# Mutations in a minibinder directed at a Streptomyces SsgA family regulator

## Sequences and site

The target, an SsgA family sporulation and cell division regulator from Streptomyces: MRNLRQPAVVACRMLVRLLFDDEWIQPVSADLIYDSTDPYAVCMAFHAAGDSVVCWVFARDLLIGGRSRCTGEGDIRVWPSARGGLNEVCVQLRPGGEAERVVLVASARSVEAFLHRTLEAVPAGTETGHLDLDDLADQLLNRPGWPHG

The starting 88-residue minibinder: NAEERLFRLLGISSSEAMFLIRYLRQVAHVLRHVLRKIKEERDDSDDDDDDDEDSEIYERVKELIEFYKERIEELAEEVEEEEEEEEQ

A model of the two together, with the target as the first chain:
């Protein structure tokens, strides 16, 4: 009722473990971000020195389904895992295409909490009513790391 | 160190062209997902007479996907041309 067309931003900071080059890297902080004006997408953001932010964008449904089965398209795959009695969600990124990959591991509890809040804002199946293609194009031009020259 | 290589790979230090190619691929995959969801909703509808609004959104999303695919191809060609010139 009260939030049907109102913009909403959900952000959840979580600690993720990274597997890169067959080595576990010390855990890093990442943000999962959902903006209801781009209702099908989530962003996983990594912060670099100097206030730079790099965001990786993928469909919310990959994360939703990836809690229970392997999902993926293109450079992103998501699947569930259990370790030491704790449920986890794994996200594989392939920034160079086939050559190199990074696996991020987050607690399923943190991912569930994030997704729950996004689904409160925009329930599954209602995303089209929040979609603004002109605004989406403008957001793409203004994302961090977008080249200007 | 591995952490620095990792952040470079994730796009913090990528060349502008390579970063943009990766980012546009991500966006295109999300938009293809949008098309599938819109198409599934149309196929589940008993009302075949009236989906003009959904058809308009469907066509707008298809146009946006094609725009990004063309831009990706242009950037990839630019990268290949630069690599060939450096080898000469």

The site comprised target strands around F46 and V54 to A59, neighbouring loops, and a helical stretch from L133 to L140. Binder helix 1 lay near target F20, the following loop and helix 2 met the strands, and helix 3 faced the helical stretch.

All structures and binding outcomes described here were computed, not measured. Each design mutated the baseline, meaning the best binder up to that point.

## H29L

With H29L, in helix 2, the predicted association with the target was far weaker than in the starting design, which remained the baseline. The histidine had rested against target G74, whereas the leucine variant could not be placed reliably. A purely hydrophobic side chain may have been ill suited to a loop bearing the target's acidic E73 and D75.

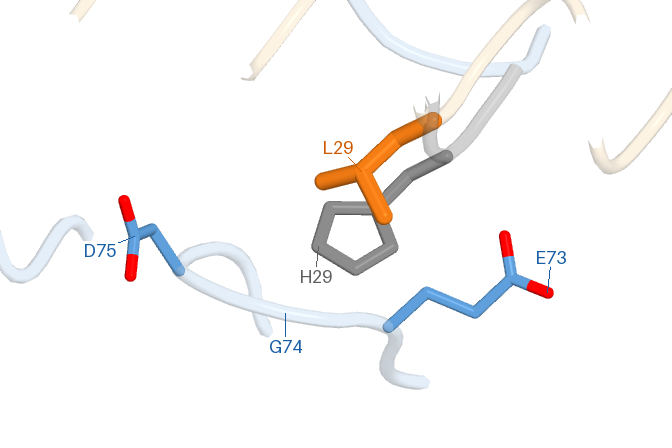
H29L near target E73, G74 and D75, with the old side chain in gray, the new one in orange and target residues in blue. Only one of the repeated predictions is pictured each time, with dashes for its possible hydrogen bonds; the discussion ignores those that don't recur across predictions.

## I12F

The I12F variant, altered in the loop after helix 1, was predicted to be a far better binder and became the baseline. Isoleucine had reached only target A48 and V54; phenylalanine kept both and added F46, H47, S52 and V53. The broad aromatic ring probably covered strand surface that the smaller side chain had left open.

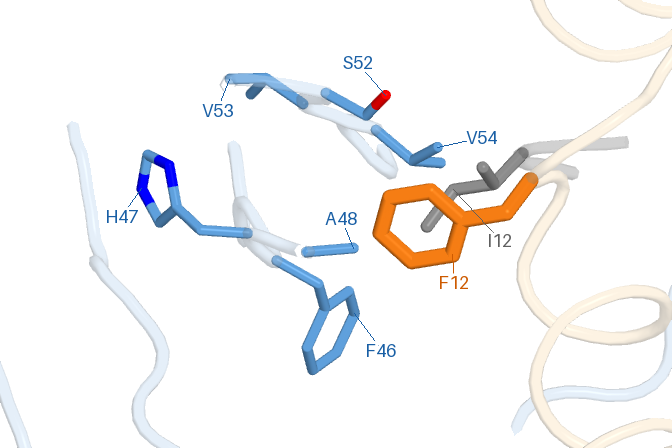
I12F with target F46, H47, A48 and S52 to V54.

## Y23K

Benchmarked against the baseline, Y23K in helix 2 ranked far lower for predicted binding and was discarded. Tyrosine had lain against target V57 and W146, but lysine retained only W146. Binder H29 moved to new partners, V30 lost target Y40, and R60 lost its salt bridge to target D134. A flexible, charged chain seemed a poor substitute for a ring between hydrophobic neighbours.

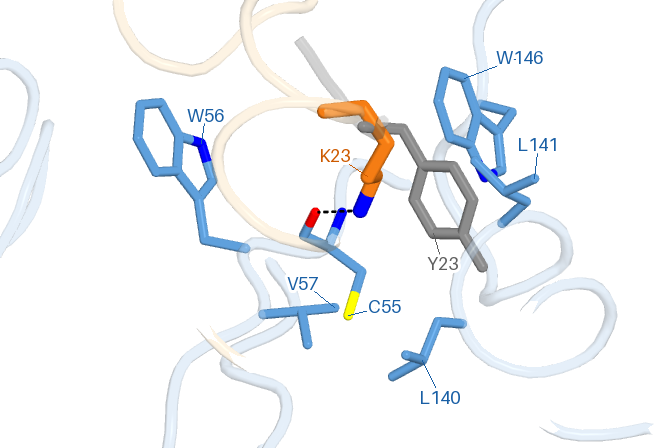
Y23K with target V57, W146 and surrounding residues.

## R60Y

R60Y, in helix 3, left predicted binding essentially where it was, and the baseline stood. Arginine had touched target L133 and formed a salt bridge with D134. Tyrosine gave up the bridge but hydrogen-bonded to the L133 backbone and reached L136, an apparently even exchange.

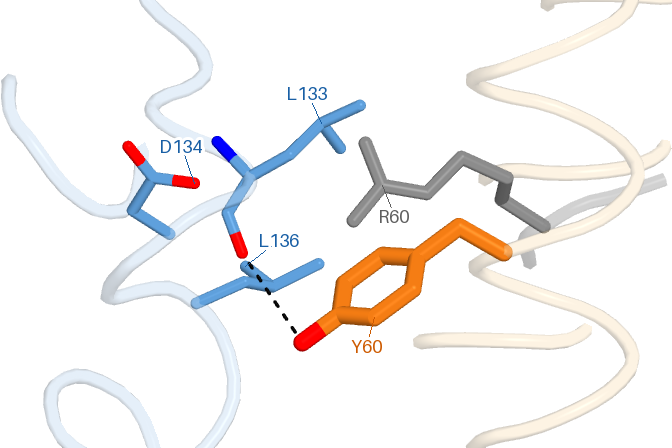
R60Y with target L133, D134 and L136.

## G11L and R22I

With G11L in the loop and R22I in helix 2, the modelled interaction was weaker than the baseline's, and neither was kept. Leucine settled against target V54, which glycine had only grazed, while position 22 exchanged target W56 for P95. The binder also shifted, losing the salt bridge from its R5 to target D21. Either the loss of a flexible glycine or the removal of arginine could have been responsible.

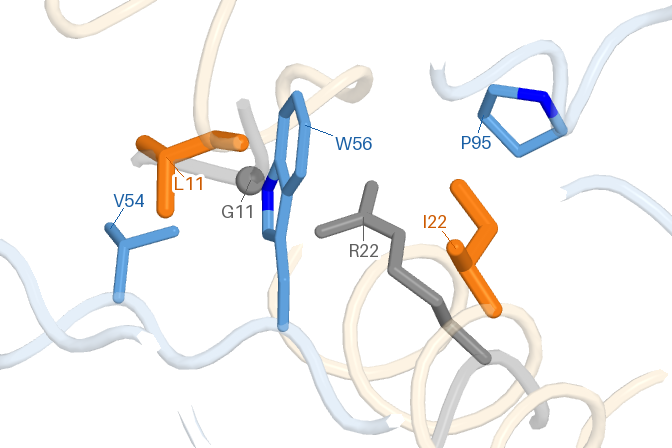
G11L and R22I with target V54, W56 and P95.

## L6I and I57T

The design combining L6I in helix 1 with I57T in helix 3 was predicted to bind about as well as the baseline, which was retained. Position 6 kept target I25 and traded F20 and V102 for L18, so its surroundings remained hydrophobic. Position 57 only brushed target L131 and L133 with either side chain.

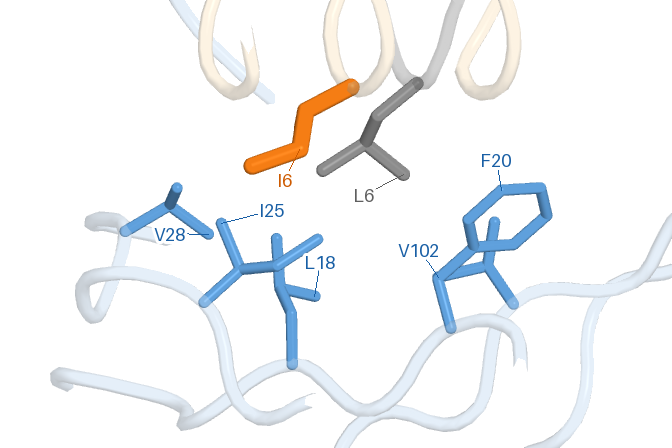
L6I with target L18, F20, I25 and V102.

## F19Y and H29E

Together, the helix 2 mutations F19Y and H29E ranked higher for predicted binding, and both entered the baseline. Phenylalanine had faced target W146 and P147; tyrosine instead lay against V54 and hydrogen-bonded to the C55 backbone, which its added hydroxyl plausibly allowed. Glutamate kept contact with target G74, although it approached the like charge of E73.

New hydrogen bonds also joined binder Q26 to target D75 and binder H33 to target E73. The gain could not be assigned to either mutation, but the contrast with H29L suggested that position 29 accommodated polar side chains more readily.

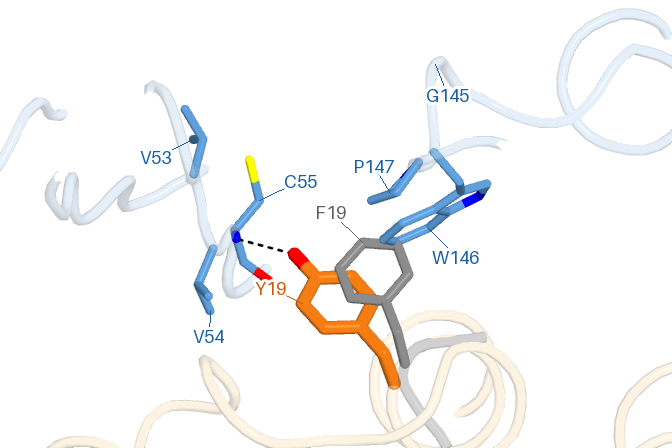
F19Y with target V54, C55, W146 and P147.

## F67A

F67A, in helix 3, moved predicted binding neither up nor down appreciably and was not adopted. Both side chains merely skimmed target L140, so the ring had probably contributed little. The hydrogen bond from binder Q26 to target D75 disappeared without evident cost.

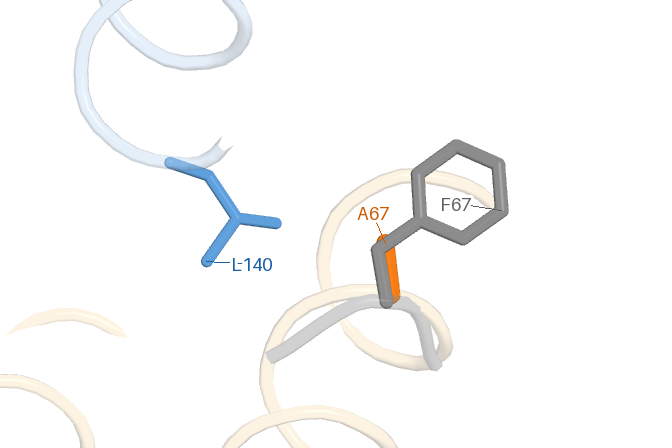
F67A beside target L140.

## Q26H and V34A

In the design carrying Q26H and V34A, both in helix 2, computed binding was weaker, and the baseline was kept. Histidine preserved glutamine's contacts with target W56, V57 and D75 but lacked its hydrogen bond to the V57 backbone. Alanine, though smaller than valine, still reached target Y40. This design could not separate the two effects.

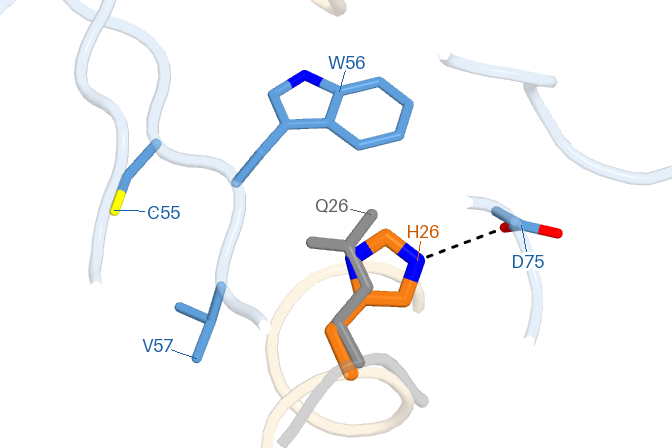
Q26H with target W56, V57 and D75.

## I57T and F67A

With I57T and F67A combined, the variant was expected to be about as good a binder as the baseline and did not replace it. The helix 3 positions stayed in marginal contact, 57 near target T128 and L133 and 67 near L140. Neither appeared to need a large hydrophobic side chain.

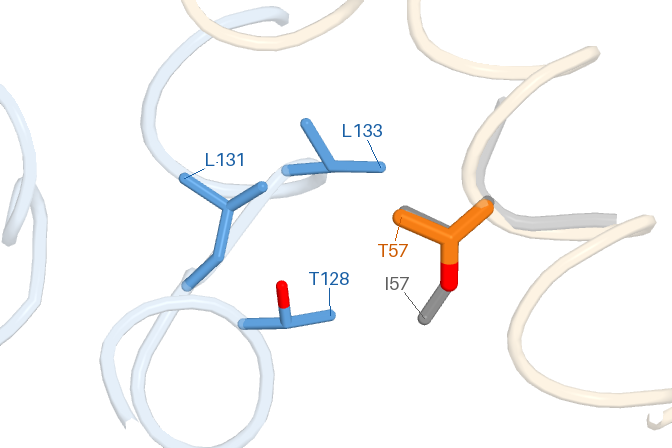
I57T with target T128, L131 and L133.

## L20R

Against the baseline, L20R in helix 2 ranked roughly equally for predicted binding and was set aside. Arginine maintained leucine's contact with target W146, presumably through its long aliphatic stem, and added a hydrogen bond to the L140 backbone that brought no net benefit.

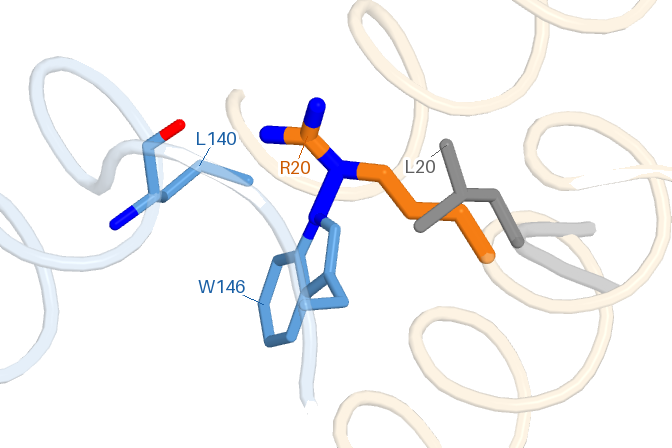
L20R with target L140 and W146.

## F12L and E16P

F12L in the loop and E16P in helix 2 jointly pushed predicted binding down, and both were dropped. Of the strand surface that phenylalanine had covered, leucine reached only target V54. Proline lost glutamate's faint contact with target R143 and W146. The earlier I12F result pointed to the missing ring as a likely cause, although proline may also have disturbed the helix.

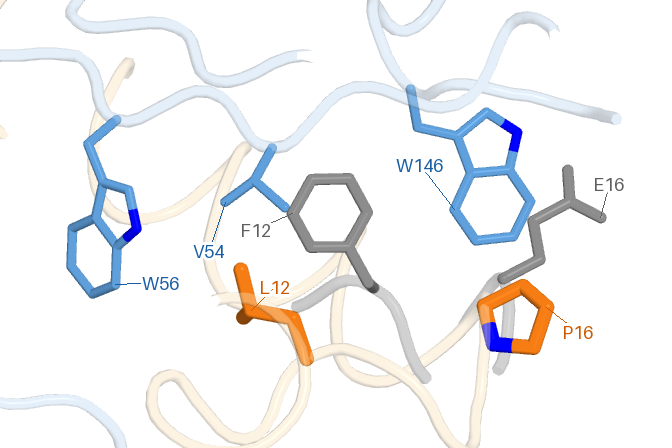
F12L and E16P with target V54, W56 and W146, the old binder being superimposed on the new pose.

## R22N and E53D

With R22N in helix 2 and E53D in helix 3, the predicted interaction was weaker, so the baseline held. Arginine had lain along target W56 and hydrogen-bonded to the C55 backbone; the shorter asparagine did neither, bonding to the G96 backbone instead. Position 53 had no consistent target contact in either form, making R22N the likelier, though unproven, cause.

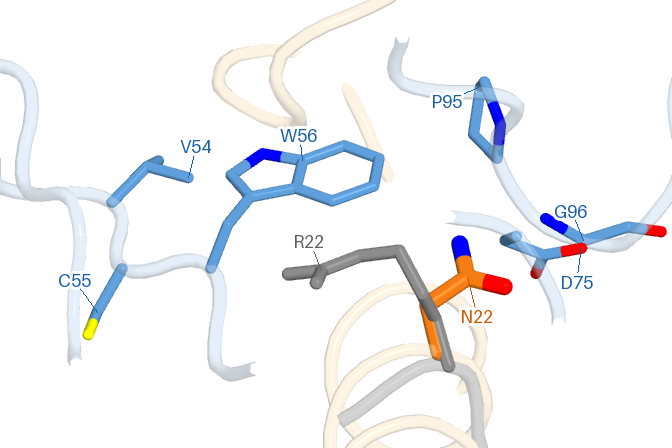
R22N with target C55, W56 and G96.

## Q26H

Q26H alone was predicted to make a worse binder than the baseline and was not retained. This time histidine reproduced glutamine's contacts with target W56 and V57 and its hydrogen bonds to D75 and the V57 backbone. The contacts therefore did not explain the decline, but it showed that V34A was not needed to produce one.

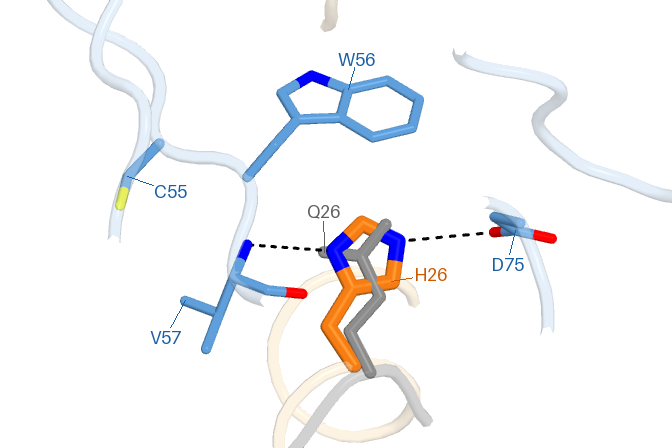
Q26H with target C55 to V57 and D75.

## A2I and L9Y

The helix 1 pair A2I and L9Y ranked about level with the baseline for predicted binding and was not carried forward. Isoleucine extended alanine's contact from target F20 to E23 and I25. Tyrosine kept leucine's neighbours, including target F20, P95 and V102, and added hydrogen bonds to the L93 and E100 backbone. The larger interface conferred no clear advantage.

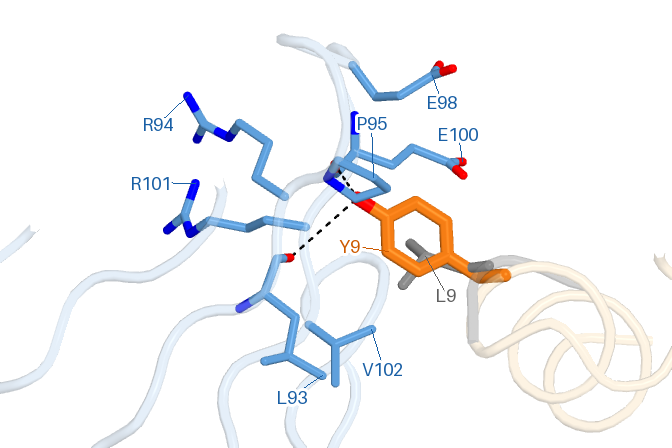
L9Y with target L93, P95 and E100 to V102.

## L9A

L9A had little effect on predicted binding, and the baseline was unchanged. In helix 1, alanine retained target F20 but lost P95, E100, R101 and V102. Given that tyrosine had also been tolerated, these contacts probably mattered less than their extent implied.

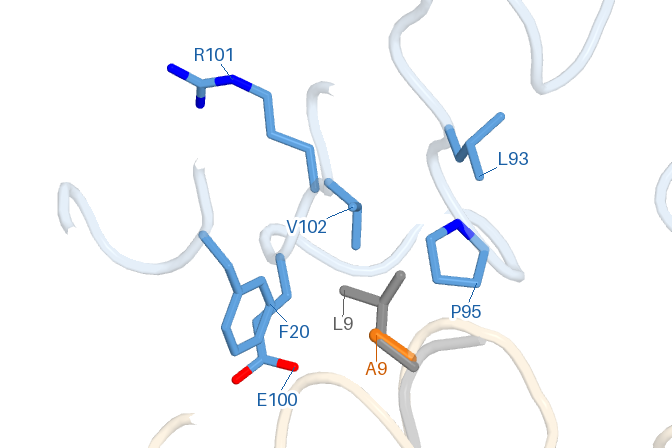
L9A with target F20, P95 and E100 to V102.

## E16M and Y19I

In the design with E16M and Y19I, both in helix 2, modelled binding was weaker, and neither was adopted. Both new side chains lay against target W146, which glutamate had only grazed. Isoleucine lost tyrosine's contact with target V54 and, lacking a hydroxyl, its bond to the C55 backbone; binder R22 also lost its bond to C55. This detachment from the strand was a plausible cause, though neither mutation was tested alone.

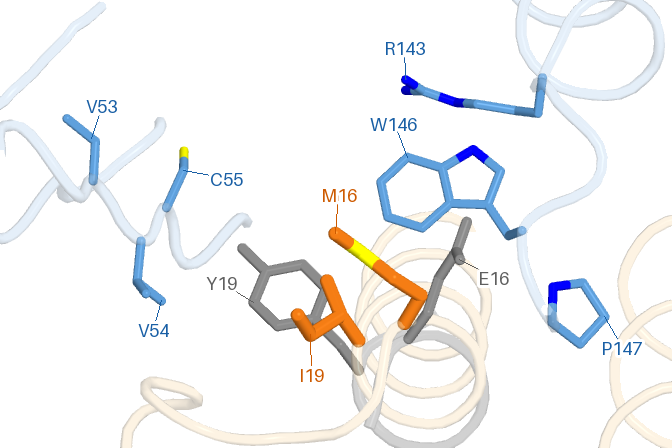
E16M and Y19I with target V54, C55 and W146.

## L6I

L6I alone, in helix 1, was predicted to bind about as well as the baseline, which stayed in place. Isoleucine kept leucine's contacts with target F20 and V102 and added L18 and I25. This hydrophobic patch appeared to accept either isomer.

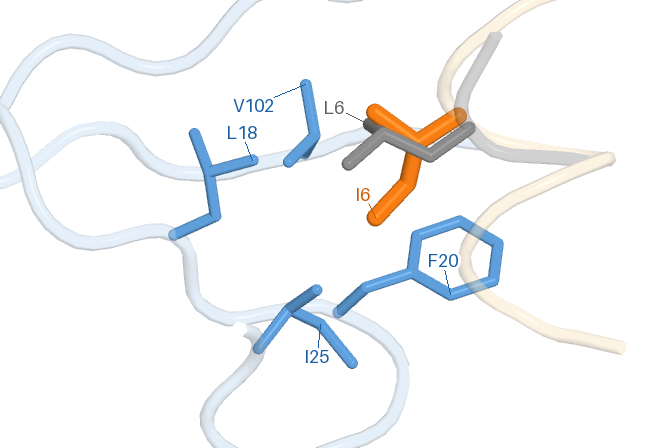
L6I with target L18, F20, I25 and V102.

## V30I and L64F

Compared with the baseline, V30I in helix 2 with L64F in helix 3 ranked lower for predicted binding, and the pair was discarded. Position 30 kept target A41, V57 and F58 but lost Y40, while position 64 still met target L136 and A137. Neither larger residue gained a partner, so crowding at one or both was possible.

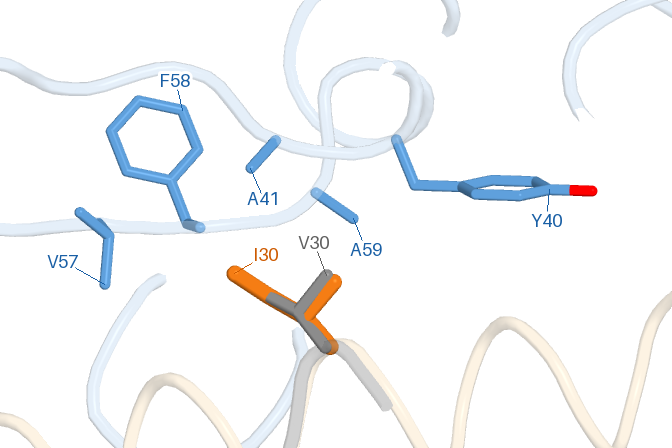
V30I with target Y40, A41, V57 and F58.

## The final design

The best design carried I12F, F19Y and H29E. Its interface was modelled with confidence, and it was predicted to bind far better than the starting design.

Its sequence: NAEERLFRLLGFSSSEAMYLIRYLRQVAEVLRHVLRKIKEERDDSDDDDDDDEDSEIYERVKELIEFYKERIEELAEEVEEEEEEEEQ

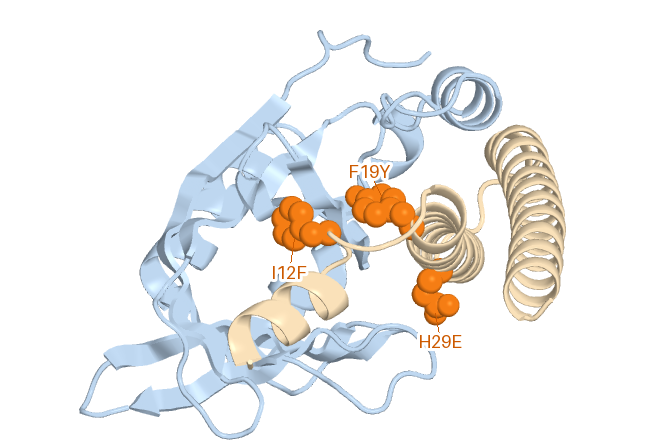
The final complex, with the target in pale blue, the binder in pale orange and side chains differing from the start as orange spheres.

## What the target asks of a binder

The predictions favored a binder anchored on the target's strands by its loop and helix 2. The clearest preferences were phenylalanine at binder position 12, spanning target F46 to A48 and S52 to V54; tyrosine at 23, against target V57; and glutamine at 26, beside target W56 and V57. Paired mutations gave more tentative support to tyrosine at 19 and arginine at 22, both bonded to the target C55 backbone, and to the original valine and leucine at 30 and 64. Position 29 appeared to suit a polar residue, while binder H33, R36 and K37, never varied, met the target's acidic D61 and E73.

The predictions disfavored leucine at 29, lysine at 23, histidine at 26 and smaller aliphatic residues at 12. Binder positions 2, 6, 9, 20, 57, 60 and 67 tolerated the substitutions tried, but even added contacts there did not improve predicted binding.